The target is an HTH crp-type domain-containing protein from Bacillota.

Target sequence: MDDKMHELEIRIQKLTQVHATDRVRQLISLLIKDIGEKTDASTIRIPCPLTTTDLARMAGTSRETVSHVLQKYKASGKLMIESKIITITDPAFFMR

Starting binder sequence: PSAYERRFARRARRWFRRNGISRRRARRFLSAQIRYMLAAAGGGVIPAADDPDFQDLIDELMQ

A model of the two together, with the target as the first chain:
Amino acid sequence: MDDKMHELEIRIQKLTQVHATDRVRQLISLLIKDIGEKTDASTIRIPCPLTTTDLARMAGTSRETVSHVLQKYKASGKLMIESKIITITDPAFFMR
Amino acid sequence: PSAYERRFARRARRWFRRNGISRRRARRFLSAQIRYMLAAAGGGVIPAADDPDFQDLIDELMQ
């Protein structure tokens, strides 16, 4: 019991060290690096459809948080989403 | 792999086939996405891409 409780405590501590909003930005940065494809000089496409549920699973947060963060990024011109395909319009923002 | 991961992989593979994505590119895309899901479930530790257990998982999901 104590070994499993210790492992759970370590996992909880790691998760609480990263804010949910920051995890979404970090996820997008990783997707850009791993599977991003340039579409022109300043835009990068993530070439597969991703739902807010998928992104939440990848970022370790709620779907509602992902939806809110993506709306903020769209409103501030950081990315666009059409038919669940994400196009990054400000890659520098995600690469910090 | 979890039931969600299997459903995700099936959906992704269907989309890749419909759009003519090569098997090699499809594996790369699925691998990245599954690694991130595993990292989130495991407290932020991302499994190594060349880890043989991870490669076996991806092989199963690609079938």

Every structure here is computed, and every binding outcome comes from a prediction rather than a measurement.

## Variant 1: position 36

What happens when the binder's second helix takes the mutation Y to R at position 36?

Predicted binding is weaker. Binder Y36 rests against target L27, L30, L31 and M58, and hydrogen-bonds to D34 and the L30 backbone. The variant cannot be placed reliably, but a charged side chain probably suits this largely nonpolar patch poorly.

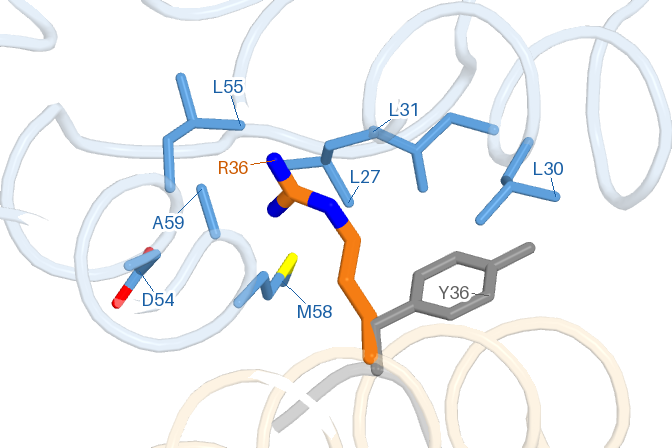
Y to R at position 36, overlaid on the parent pose, with the old side chain gray, the new one orange, and target residues including L27, L30, L31 and M58 blue. Throughout, dashed lines are the polar contacts of just the one model drawn; only those that persist from model to model count as bonds in the text.

## Variant 2: positions 36 and 41

How does the binder fare with Y to M at position 36 and A to V at position 41, both in helix 2?

Predicted affinity is lower. Methionine is hydrophobic but lacks tyrosine's ring and hydroxyl, while binder A41 has no stable contact to lose. With an uncertain pose and paired mutations, neither can be singled out.

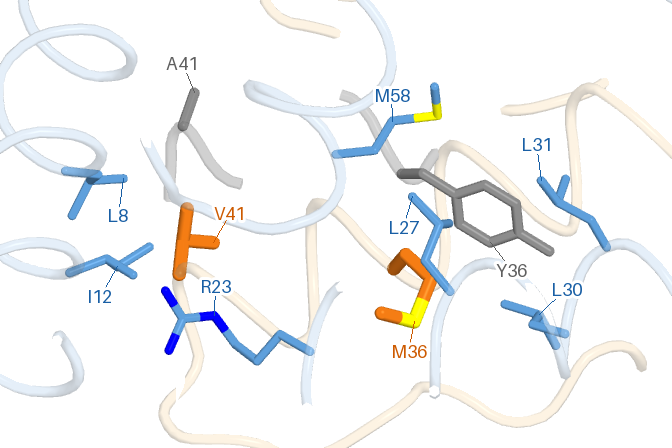
Y to M at position 36 and A to V at position 41, with target residues including L27, L30, L31 and M58.

## Variant 3: position 32

What does A to F at position 32, in helix 2, do?

The mutation is predicted to be deleterious. Binder A32 only grazes target D34 and I35. A phenyl ring may be too bulky there, though no dependable pose is available to confirm this.

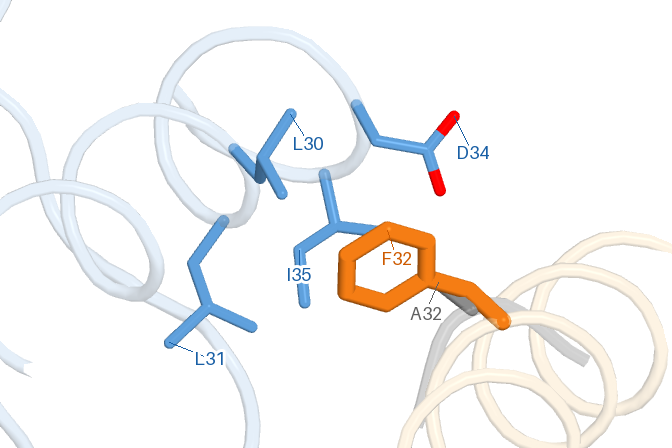
A to F at position 32, with target L30, L31, D34 and I35.

## Variant 4: positions 36 and 46

What follows from Y to A at position 36 together with I to A at position 46, in a loop?

Predicted binding is reduced. Alanine cannot reproduce the packing or hydrogen bonds of binder Y36, whereas I46 has no lasting target contact. Losing tyrosine is the likelier cause, but it is not isolated and the pose is uncertain.

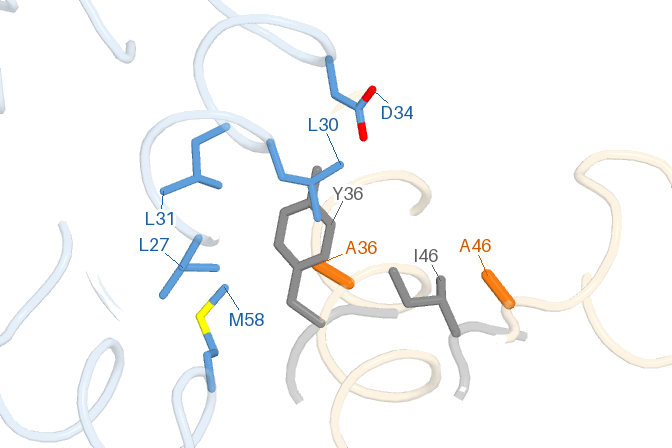
Y to A at position 36 and I to A at position 46, with target L27, L30, L31, D34 and M58.

## Variant 5: position 29

What is the effect of F to Y at position 29, in helix 2?

Predicted affinity is much higher. The ring still lies against target I35 and P47, and the added hydroxyl hydrogen-bonds to E37 on a target strand. Gaining a polar bond while preserving packing probably explains the benefit. This variant becomes the parent sequence.

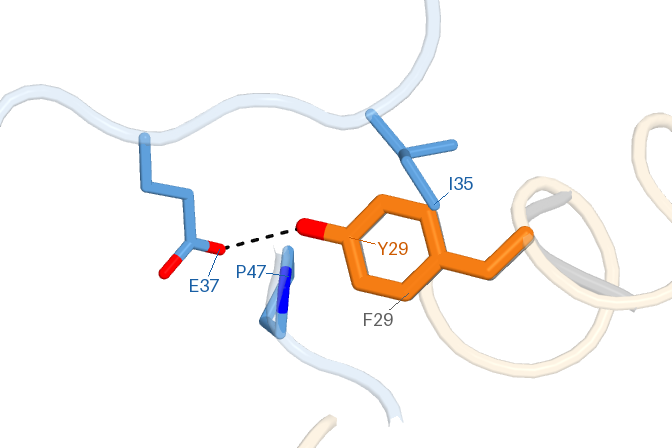
F to Y at position 29, with the old binder overlaid on the new pose beside target I35, E37 and P47.

## Variant 6: positions 8 and 39

How do F to Y at position 8, in helix 1, and A to L at position 39, in helix 2, play out?

Predicted binding is much weaker. Binder F8 touches target L50, D54 and M58, but Y8 retains only D54, and binder Y4 loses a hydrogen bond to the D54 backbone. Position 39 makes no stable contact either way. The hydroxyl may be unwelcome beside nonpolar residues, although an effect of L39 cannot be excluded.

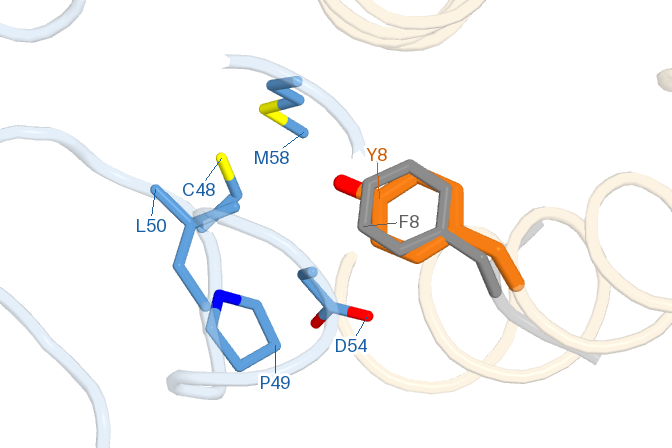
F to Y at position 8, with target residues including L50, D54 and M58.

## Variant 7: positions 5 and 46

What comes of E to L at position 5, in helix 1, with I to P at loop position 46?

Predicted binding is improved, and both mutations join the parent sequence. Neither position contacts the target consistently, before or after. Elsewhere, binder M37 gains contact with target D54, while binder Y4 loses its contact with T53 and its bond to the D54 backbone. These changes do not clearly explain the gain.

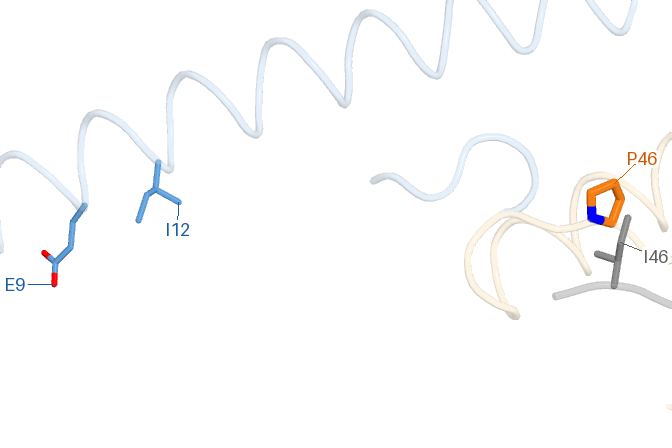
I to P at position 46, with target E9 and I12.

## Variant 8: positions 4 and 15

What if helix 1 carries Y to D at position 4 and W to F at position 15?

Predicted affinity is far lower. Binder Y4 hydrogen-bonds to target D54 and leans on R57, while binder W15 covers P47, P49 and I85. Aspartate might repel D54, and phenylalanine offers less surface, but the variant has no reliable pose and the effects cannot be separated.

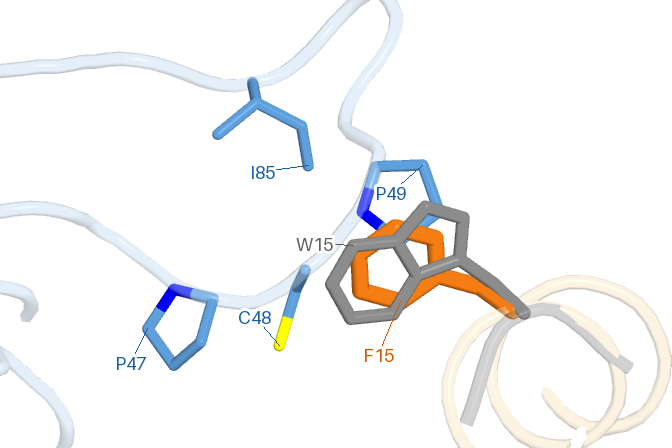
W to F at position 15, overlaid on the parent pose, with target P47, C48, P49 and I85.

## Variant 9: position 36

How does Y to R at position 36 behave in the current parent sequence?

It is predicted to be strongly deleterious. Arginine forms a salt bridge with target D34 and still touches L30 and M58, but gives up L27, L31 and the L30 backbone bond. Binder Q33 also loses contact with target C48. Charge pairing apparently cannot replace the fit of tyrosine.

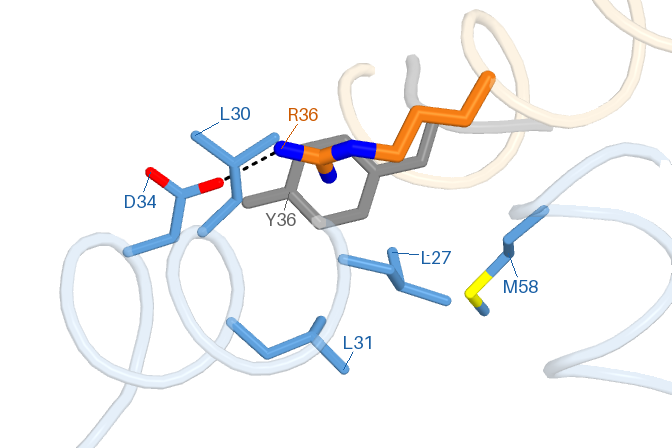
Y to R at position 36, with target L27, L30, L31, D34 and M58.

## Variant 10: position 36

What about Y to I at position 36?

Predicted binding is greatly reduced. Isoleucine reaches only target L30 and M58, without tyrosine's hydrogen bonds. Binder M37 also loses target R57, and binder R11 comes near the similarly charged target K84. Hydrophobicity alone seems insufficient at position 36.

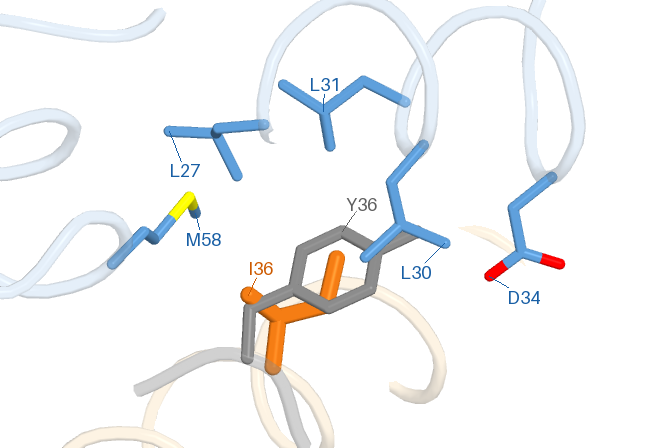
Y to I at position 36, with target L27, L30, L31, D34 and M58.

## Variant 11: position 40

How does the binder respond to A to Q at position 40, in helix 2?

Predicted affinity is lower. Alanine merely brushes target R57 through G60, whereas glutamine presses against M58, A59 and G60 and hydrogen-bonds to the M58 backbone. The added contacts do not explain the decline. Burying a polar group may be costly, as may the approach of binder R11 to target K84.

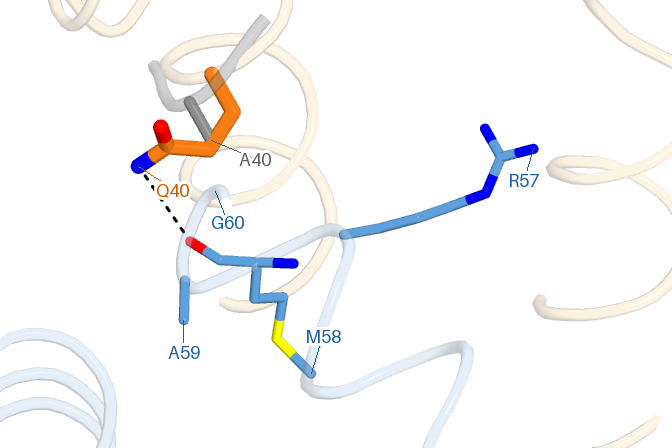
A to Q at position 40, with target R57, M58, A59 and G60.

## Variant 12: position 29

What results from the reversal, Y to F at position 29?

Predicted binding is far weaker. Phenylalanine keeps target I35 and P47 but loses the C48 contact and the E37 hydrogen bond. Together with variant 5, this points to the hydroxyl as the important difference.

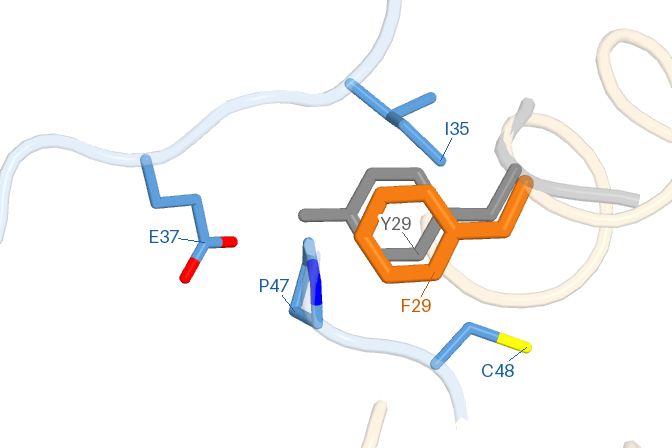
Y to F at position 29, with target I35, E37, P47 and C48.

## Variant 13: position 8

Where does F to S at position 8 leave the binder?

Its predicted affinity is much lower. Serine holds no stable contact where phenylalanine meets target L50 and D54. The binder shifts, its Y36 losing the bond to the target L30 backbone and its M37 losing target R57. The phenyl ring probably helps seat the whole binder.

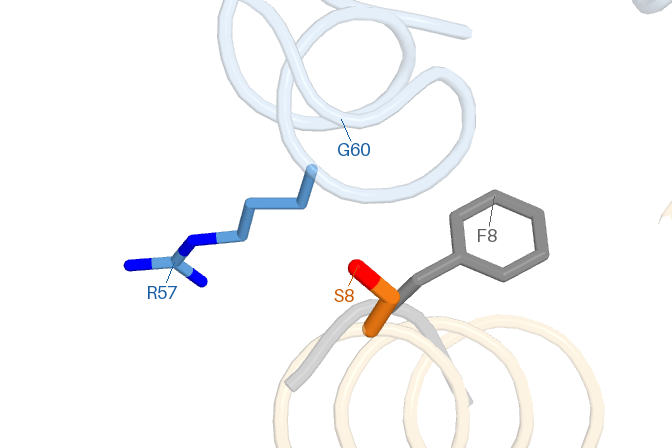
F to S at position 8, with the old binder overlaid on the new pose and target R57 and G60 shown.

## Variant 14: position 11

What does R to H at position 11, in helix 1, bring?

Predicted binding is sharply reduced. The salt bridge to target D54 disappears, histidine rests against target R57 instead, and the pose moves. Being shorter and mostly uncharged, histidine is probably a poor partner for that aspartate.

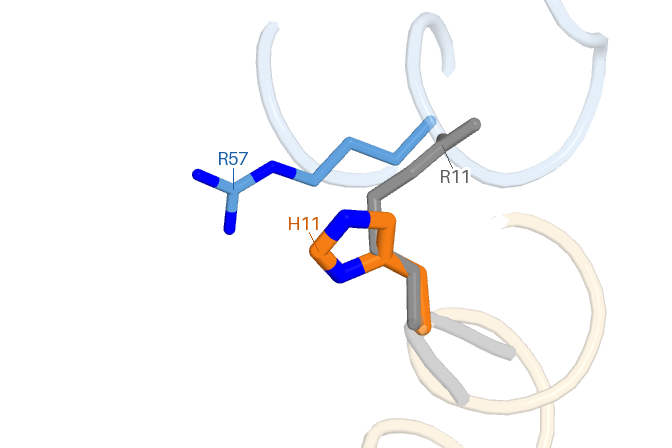
R to H at position 11, with the old binder overlaid on the new pose beside target R57.

## Variant 15: positions 15 and 36

What happens with W to V at position 15 and Y to V at position 36?

The pair is predicted to be highly deleterious. The binder adopts a different pose: position 15 trades target P47, P49 and I85 for D54 and M58, and position 36 leaves its leucine-rich patch for target R23. Valines are probably too small to replace these aromatic anchors, though their separate effects are unknown.

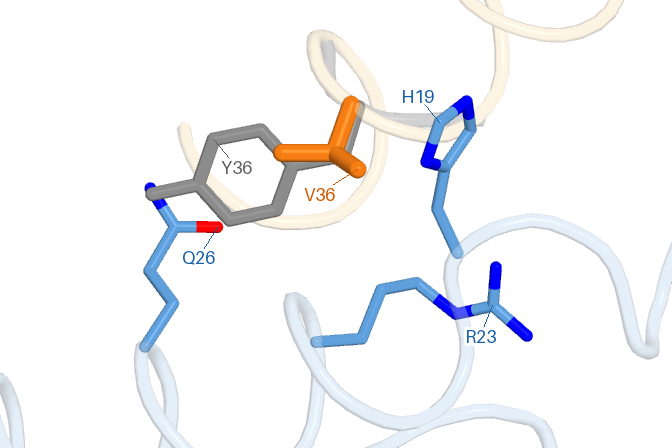
Y to V at position 36, with the old binder overlaid on the new pose and target H19, R23 and Q26 shown.

## Variant 16: position 33

How does Q to L at position 33, in helix 2, turn out?

Predicted binding is stronger, and the mutation is kept. Leucine touches the same target residues as glutamine, I35, C48 and M58, and probably matches their nonpolar character better. Binder W15 also gains packing against target C48, as does binder Y36 against D34.

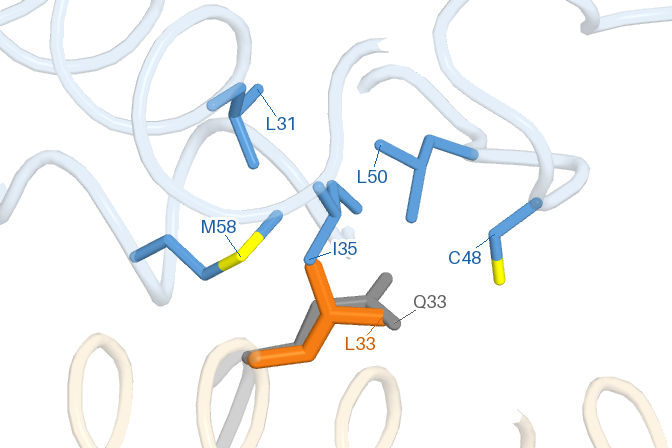
Q to L at position 33, with target residues including I35, C48 and M58.

## What the predictions favor

Variant 16 is the best design, with a confidently modelled interface and much higher predicted affinity than the start. It carries L5, Y29, L33 and P46.

Final sequence: PSAYLRRFARRARRWFRRNGISRRRARRYLSALIRYMLAAAGGGVPPAADDPDFQDLIDELMQ

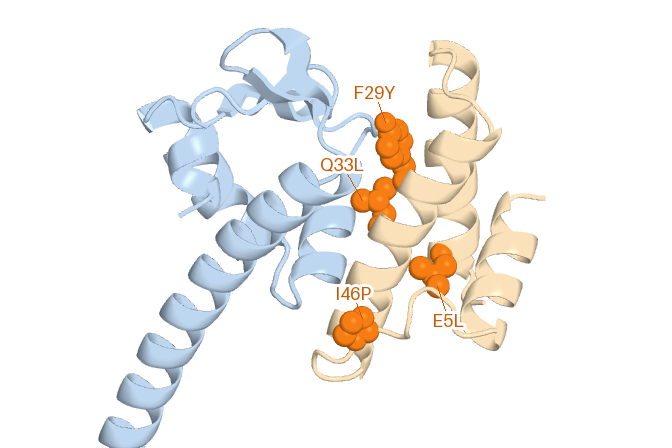
The final complex, with the target pale blue, the binder pale orange and side chains that differ from the start as orange spheres.

The predictions favor hydrophobic packing combined with polar bonds to the target's acidic residues. On binder helix 2, that means tyrosine at 36 for the target's leucine patch and D34, tyrosine at 29 for E37, and nonpolar leucine at 33. On helix 1, they favor phenylalanine at 8 and arginine at 11 to pair with target D54. Binder Y4 and W15 appear useful, though they are changed only in paired mutations. Binder F16, M37 and R25, which forms a salt bridge with target E37, also line the interface but are untested. The benefit of L5 and P46 is seen only as a pair.

The predictions disfavor replacing binder Y36, shrinking the aromatic anchors, removing the charge at 11, and putting larger side chains such as phenylalanine at 32 or glutamine at 40.